Mutations in a nanobody designed against a TscA family antitoxin

The target was a TscA family antitoxin from a type II toxin-antitoxin system of Mammaliicoccus lentus, possibly a single domain of the full protein. The binder was a 117-residue nanobody. All structures and outcomes were computed, with each effect judged by comparing predicted interfaces, and nothing was measured.

Target sequence: MDKHLKMKVSRVTEHLDKVVTNIEDCRTHYNIVTELGVTTEQYLEKVIQYISTSLRNVYFELEHESDDYQVINEVLKVLGTSLENKKESYQVTVLDVDGQHDEIESREQFLCGILEWAFNYIIENIDLEDYTECTS

Starting nanobody: EVQLVESGGGLVQPGGSLRLSCAASGGFLSGGSVGWFRQAPGKEREFVAAIRPSDGSTAYADSVKGRFTISADNSKNTAYLQMNSLKPEDTAVYYCAKQNPFGELDWGQGTLVTVSS

Here is the predicted structure of the unmutated complex.
């Protein structure tokens, strides 16, 4: 991926990071500052739609056979499926320090997990080191 | 999606060692935890070990702590289970599994480990 495209992906990942890190703050701020009628679930769905649109712009410029193309394509598929797969609750299997656990998640919790997954999947599999803006 | 292929199983004497491999294709091993499970004949499948490739954190079943080591090599898209000091009770089919983003496990087909004198 050229540096122009890396810059676009890096901006998307910075947005993802802020949303995932500050989900409670974003929810509170959004509900206070904006007009009523937007739940946390609706907000998260709008974020997913925005991220998808931004990544689609990168996707169409990537080399079709590249590893970066495969990463972005997988993220877009997962984001799209998460919007279409609406349930009241989700049974989730977690592998962690306590071994295997089954948990029940609300759609809000599920969508937060999808966004966190997308962030981690991008930063682990796309080399963004050439584009690291350190602004203080 | 991700397809997992285990290898490295076989026949080994008590006290011996084996290293199992779990190669991923059709997706990347990173982006979720990877685990090893085992199923002995006539028993339920049980958790053995897990690793989160993002930070390297690990978990082990009590029965294998100190004897087994899970690791991952993201450049080879492969997870490993190093099994040392093997005992007859470690005889089982060993499966690797990966968390997908939807909270499900994707399973491999398994590799047989037999520990017998």
């Amino acid at each position: 991926m050229d540096k122009h495209l890396k810059m676009k992906v890096s901006r998307v990942t910075e947005h993802l990071d802020k949303v995932v890190t500050n989900i409670e703050d974003c929810r509170t701020h959004y509900n206070i500052v904006t007009e009523l009628g937007v739940t946390t679930e609706q907000y998260l769905e709008k974020v997913i739609q925005y991220i998808s649109t931004s990544l689609r712009n990168v996707y169409f410029e990537l080399e079709h056979e590249s590893d970066d193309y495969q990463v972005i394509n997988e993220v877009l598929k997962v984001l799209g499926t998460s919007l279409e797969n609406k349930k009241e609750s989700y049974q989730v299997t977690v592998l962690d320090v306590d071994g295997q656990h089954d948990e029940i998640e609300s759609r809000e919790q599920f969508l937060c997990g999808i966004l966190e997954w997308a962030f981690n999947y991008i930063i682990e599999n796309i080399d963004l080191e050439d584009y690291t803006e350190c602004t203080s | 999606e991700v397809q997992l292929v285990e290898s490295g199983g076989g026949l080994v004497q008590p006290g011996g060692s084996l290293r199992l491999s779990c190669a991923a294709s059709g997706g990347f091993l990173s982006g979720g935890s990877v685990g090893w499970f085992r199923q002995a004949p006539g028993k339920e499948r049980e958790f053995v070990a897990a690793i989160r490739p993002s930070d390297g954190s690990t978990a082990y079943a009590d029965s294998v702590k100190g004897r087994f080591t899970i690791s991952a090599d993201n450049s080879k898209n492969t997870a490993y289970l190093q099994m040392n000091s093997l005992k007859p009770e470690d005889t089982a089919v060993y499966y690797c599994a990966k968390q997908n983003p939807f909270g499900e496990l994707d399973w491999g087909q398994g590799t047989l480990v037999t520990v017998s004198s």

The target site comprised a helical face (including V71, V78, T81, F110, I114, W117, N120, Y121, E124 and N125), a strand from Q91 to D96, and a loop from V97 to G99 leading to Q100. Numbering is sequential along each chain and follows no antibody scheme. All mutations were in the binder, and each variant was built from and compared with the best design so far.

(1) G31P/G35L changed two CDR1 glycines. G31 made backbone hydrogen bonds to target W117 and E124, while G35 only grazed target L95. The pair was predicted to weaken binding. P31 rested against target W117, N120 and Y121 without the former bonds, and L35 brushed target Q100. Binder S33 and Q99 also lost their bonds to the target L95 backbone. Proline lacks an amide hydrogen and restricts the backbone, which may have contributed, but the two effects could not be separated.

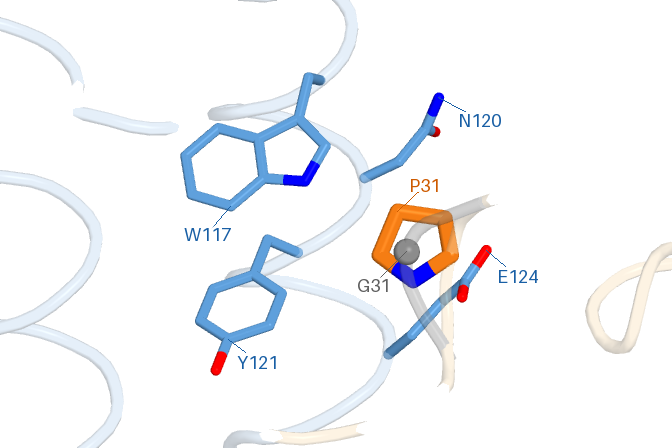
G31P is shown near target W117, N120, Y121 and E124, with the old side chain gray, the new one orange and target residues blue. Here and below, any dashes link polar atoms that lie close in one sampled model; a bond that most other predictions lack is treated as absent in the text.

(2) G31M/Q99Y replaced the same G31 along with Q99 in CDR3, which hydrogen-bonded to the backbone of target T93 and L95. A large loss of binding was predicted. The complex could not be modelled reliably, leaving no new contacts to interpret. Methionine may have crowded the close approach at position 31, or tyrosine may have been unable to reproduce the bonds of the glutamine amide.

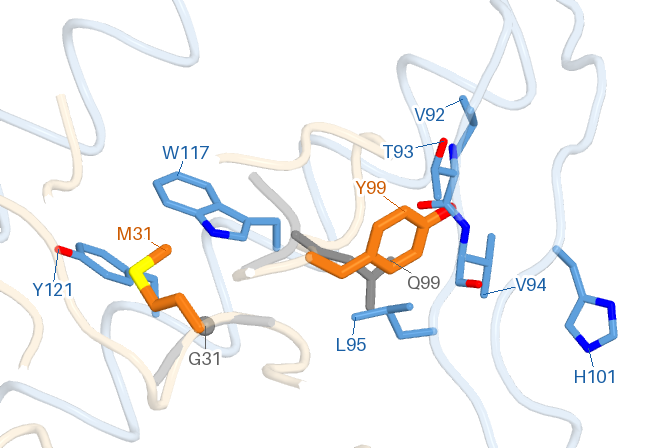
Q99Y and G31M are laid onto the earlier design's pose, with target V92 to L95, H101, W117 and Y121.

(3) R52I/P53W altered CDR2, where R52 made slight contact with target D96 and P53 had no consistent partner. These mutations were expected to help, and both were carried forward. I52 packed against target D96 and V97, while W53 just reached target E124. A compact hydrophobic side chain plausibly fitted beside the valine better than a long, flexible arginine, although the gain could not be assigned to either mutation.

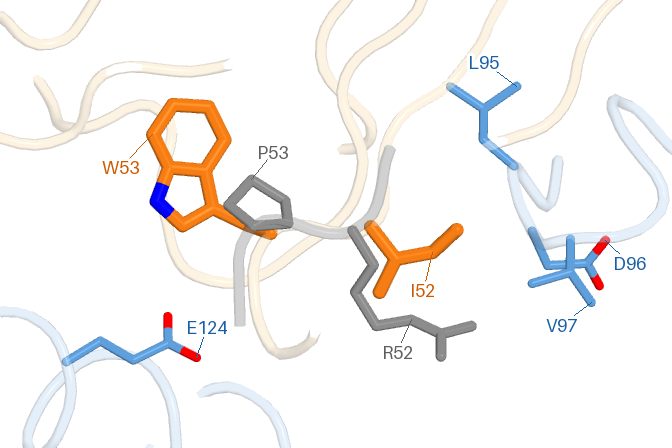
R52I and P53W are shown with target L95, D96, V97 and E124.

(4) I52K/G103R replaced that isoleucine, which lay against target D96 and V97, and CDR3 G103, which paired backbone to backbone with target T93. Predicted binding was essentially unchanged, and neither mutation was kept. R103 preserved the pairing, packed against target V92, F110 and G113, hydrogen-bonded to the F110 backbone and formed a salt bridge with target E105. K52 had no persistent contact, and binder Q99 shifted its bond from target L95 to T93. Gains at position 103 may have offset losses at 52.

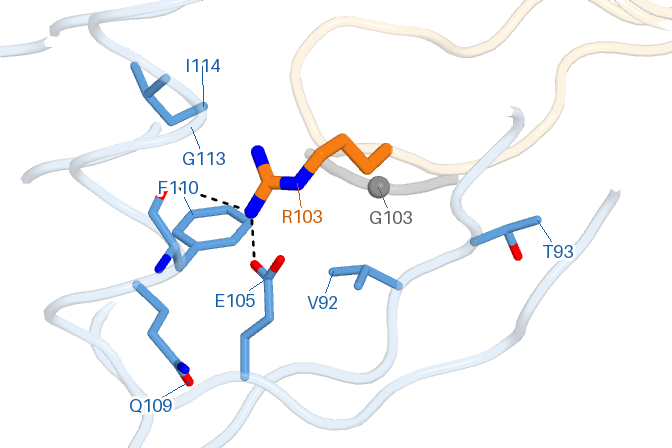
G103R is shown with target V92, T93, E105, Q109, F110, G113 and I114.

(5) F28L/E104Q changed CDR1 F28, then touching target D67, V71, Y121 and N125, and CDR3 E104, which had no regular contact. The variant was predicted to strengthen binding and became the best design so far. L28 retained only the packing on Y121 and N125, while Q104 gained a hydrogen bond to the target Q91 backbone. Unlike glutamate, glutamine can donate such a bond, and it removed a negative charge near an acidic target. This may explain the gain, but neither mutation was tested alone.

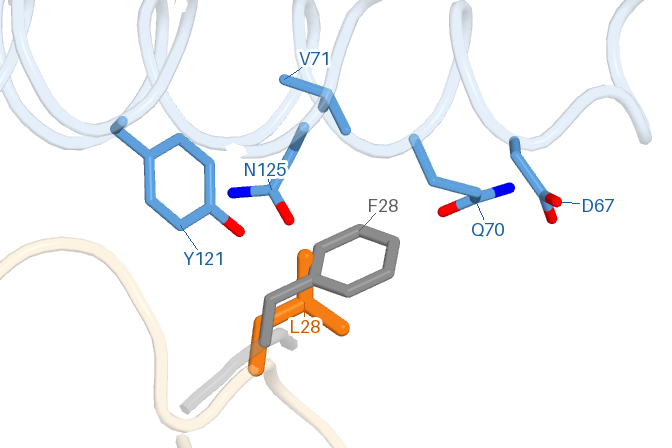
F28L is shown with target D67, Q70, V71, Y121 and N125.

(6) G35P replaced the CDR1 glycine that lightly touched target L95. It was expected to hurt binding severely. P35 packed against L95, but binder S33 lost both its packing and its hydrogen bond there, and binder I52 lost contact with target D96. The added bulk or altered backbone probably displaced neighbors that mattered more than the new contact.

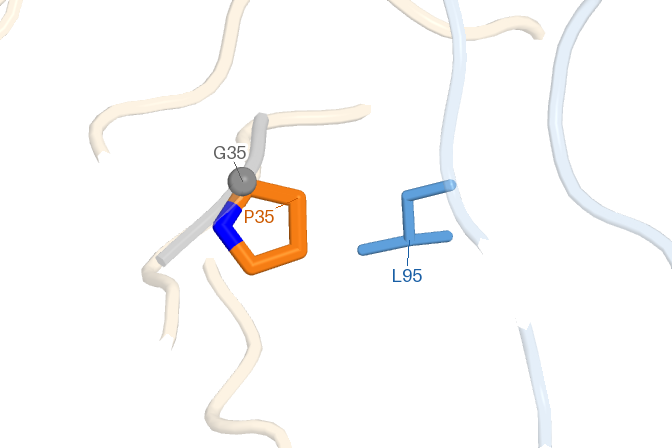
G35P is shown beside target L95.

(7) I52S/F102M changed CDR2 I52, next to target D96 and V97, and CDR3 F102, which sat among target V78, T81, F110 and I114. Binding was predicted to weaken. M102 reached the same residues as phenylalanine, but S52 made no lasting contact, and binder S30 no longer packed on target E124. The cost could have come from lost packing at 52, a poorer fit of flexible methionine in the largely hydrophobic patch, or both.

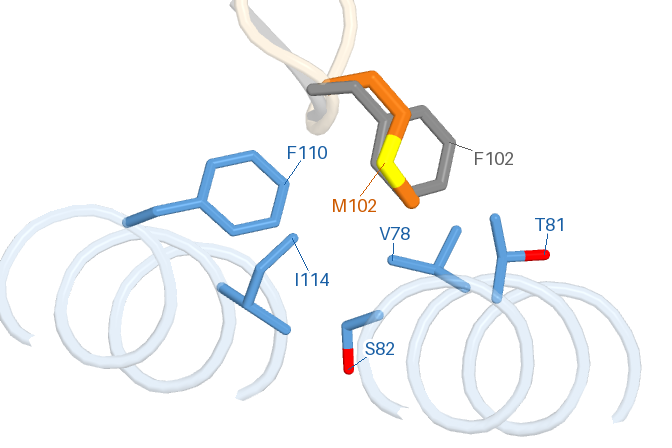
F102M is shown with target V78, T81, S82, F110 and I114.

(8) G35K/S54R replaced G35, at the edge of target L95, and CDR2 S54, whose backbone hydrogen-bonded to target E124. The prediction was for much weaker binding, and no dependable arrangement of the complex emerged. Lysine may have been too large for position 35, consistent with the earlier substitutions there, so the effect of R54 remained unknown.

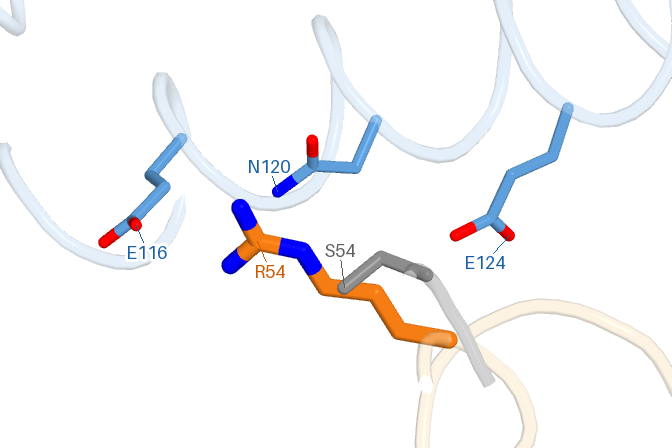
S54R is shown with target E116, N120 and E124.

(9) L29T changed a CDR1 leucine that had no stable contact with the target. The mutation was expected to hurt. T29 hydrogen-bonded to target E124 through both backbone and side chain, but binder L28 left target Y121 and N125, and binder S30 lost its packing on E124. Leucine may have supported the loop shape that positioned its neighbors.

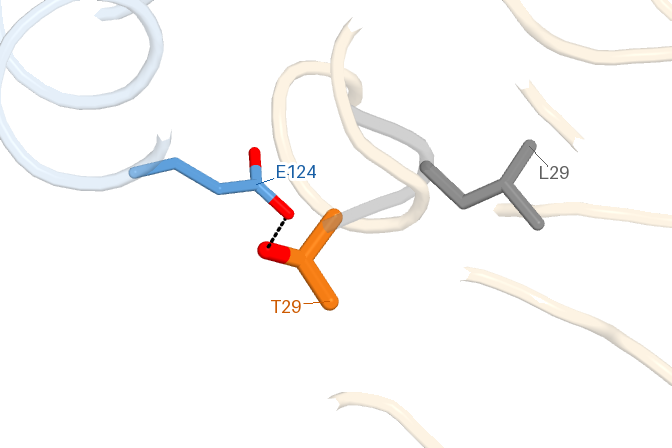
L29T is shown near target E124, with the old binder laid onto the new pose.

(10) T58W/F102A replaced CDR2 T58, which skimmed target V97, and F102, nestled among target V78, T81, F110 and I114. Together they were predicted to weaken binding sharply. W58 found no consistent partner, and A102 retained only a faint contact with F110. Binder S30 and G31 lost their interactions with target E124, and binder S33 its bond to target L95. Emptying the hydrophobic patch was the likeliest cause, though W58 may have contributed.

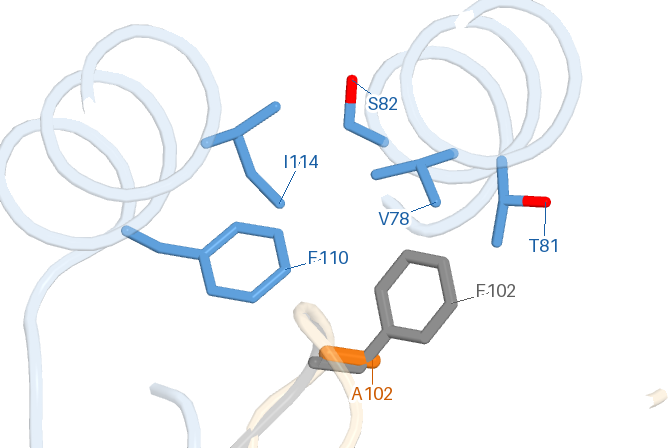
F102A is shown with target V78, T81, S82, F110 and I114.

(11) S30Y replaced a CDR1 serine that packed on target E124 and hydrogen-bonded to target N125. Weaker binding was predicted. Y30 still touched E124 but lacked the N125 bond. Binder G31 and S54 lost their backbone bonds to E124, and binder I52 its contact with target V97. The ring was probably too large for this closely fitted polar region.

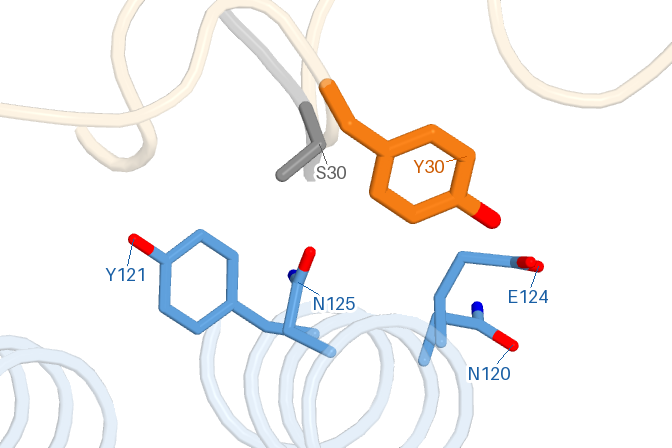
S30Y is shown with target N120, Y121, E124 and N125.

(12) L28G/G35Y removed the CDR1 side chain lying against target Y121 and N125 and placed a ring at G35, which scarcely reached target L95. This combination was expected to hurt greatly. Its position on the target was too uncertain for contacts to be assigned. Lost packing at 28 and crowding at 35 were both plausible causes.

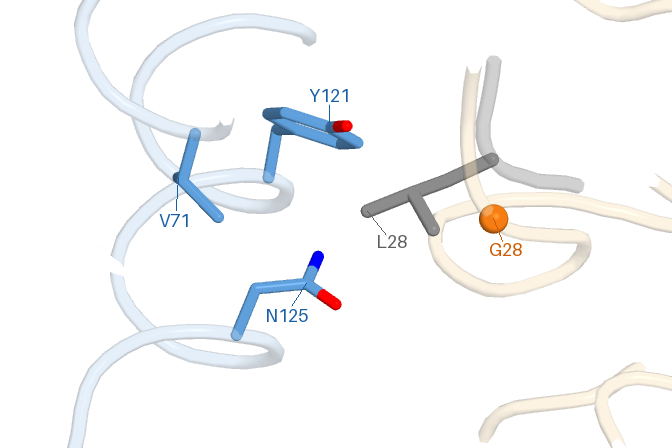
L28G is shown with target V71, Y121 and N125.

(13) S57R lengthened a CDR2 residue that had marginal contact with target V97. It was predicted to strengthen binding and was carried forward. R57 packed against V97, while binder I52 gave up its own contact with that residue. The long arginine side chain may have covered the valine better. Its charge might also suit nearby target D96 and D98, although no salt bridge was seen.

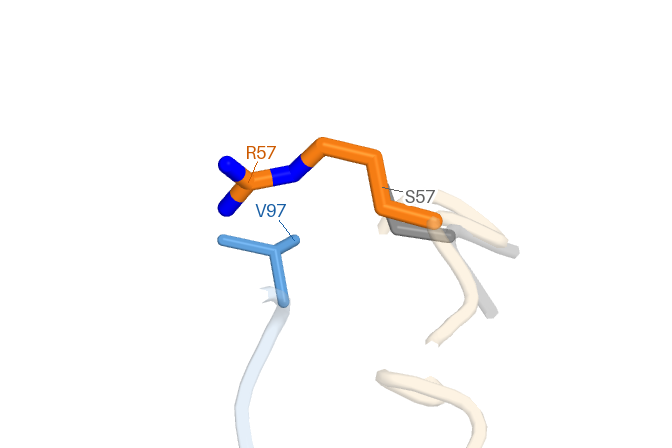
S57R is shown beside target V97.

(14) S30Y/S54E changed CDR1 S30, in contact with target E124 and N125, and CDR2 S54, which packed on target N120 and made a backbone bond to E124. The mutations were expected to hurt. Y30 lay against N120 and E124 without bonding to N125, E54 had no sustained contact, and binder G31 again lost its bond to E124. Repulsion between E54 and E124 was possible, but tyrosine alone had already been unfavorable.

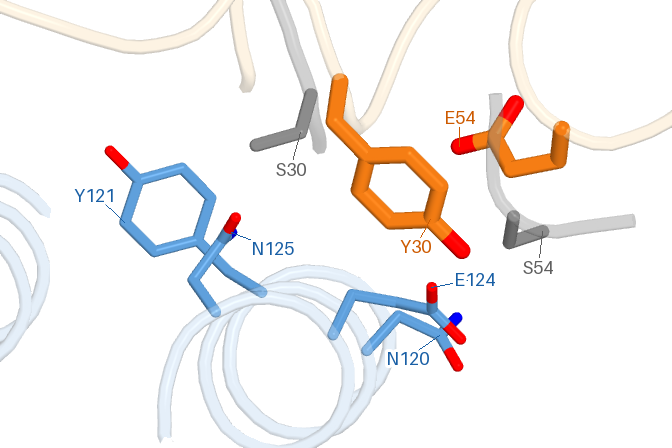
S30Y and S54E are shown with target N120, Y121, E124 and N125.

(15) L29T was tested again, now alongside R57, with L29 still lacking a regular target partner. This time it was predicted to weaken binding greatly. T29 again bonded to target E124, while L28 and S30 lost the same packing as before. Binder E1 and G26 gained backbone bonds to target E74 and N125, respectively, and S30 touched target N120. These changes suggested a rearranged CDR1 but did not explain why the penalty was larger.

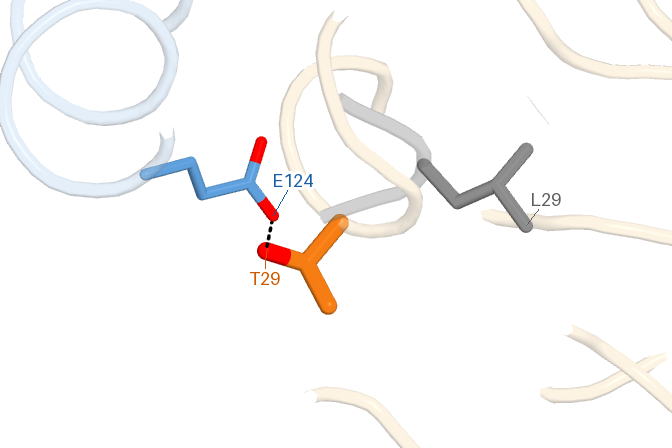
L29T is shown in the R57 background near target E124, with the old binder laid onto the new pose.

(16) S33V replaced a CDR1 serine that packed on target L95 and hydrogen-bonded to its backbone. A steep drop in binding was predicted. V33 kept the packing but had no hydroxyl to make the bond, and binder I52 lost contact with target D96. The serine probably satisfied a backbone polar group that valine could only cover.

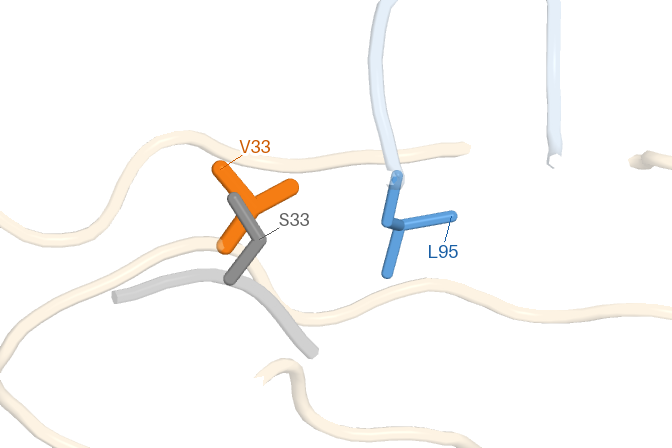
S33V is shown beside target L95.

The best design overall was variant 13, which carried F28L/R52I/P53W/S57R/E104Q. It was predicted to bind much more strongly than the starting nanobody, and its interface was modelled with moderate confidence.

Final nanobody: EVQLVESGGGLVQPGGSLRLSCAASGGLLSGGSVGWFRQAPGKEREFVAAIIWSDGRTAYADSVKGRFTISADNSKNTAYLQMNSLKPEDTAVYYCAKQNPFGQLDWGQGTLVTVSS

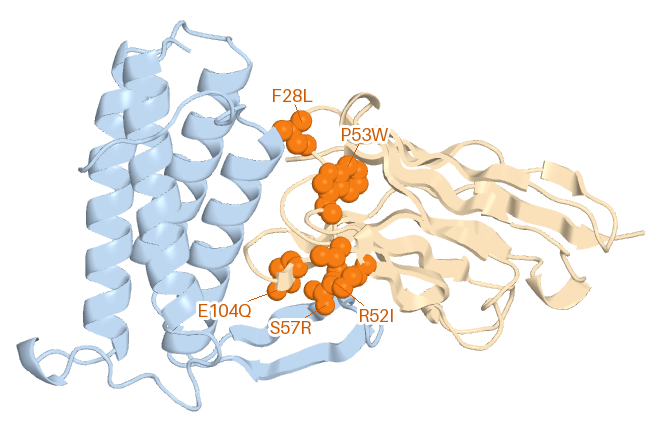
The final complex is shown with the target pale blue, the binder pale orange and side chains that differ from the start as orange spheres.

The predictions favored a binder that combined hydrophobic packing on the helices with hydrogen bonds along the strand. On the helices, binder F102 supplied a large hydrophobic side chain for target V78, T81, F110 and I114, with binder P101 against target V78 and W117. Binder L28 covered target Y121 and N125, while the small residues S30, G31 and S54 bonded to target N125, W117 or E124. Along the strand, the polar side chains of binder S33 and Q99 engaged the target L95 backbone, and the backbone at binder 103 paired with target T93. Binder L105, F37 and F47 added packing from T93 to Q100. Near target D96 and V97, the favored combination was hydrophobic I52 and long, positively charged R57, and neutral Q104 belonged to a favorable pair.

The predictions argued most directly against proline at binder 35, valine at 33, tyrosine at 30 and threonine at 29. Every variant that replaced G31, G35 or F102 also fared worse, although most carried a second mutation. New contacts were generally not expected to help when they came at the expense of the strand hydrogen bonds or the fit of CDR1 against the target helix.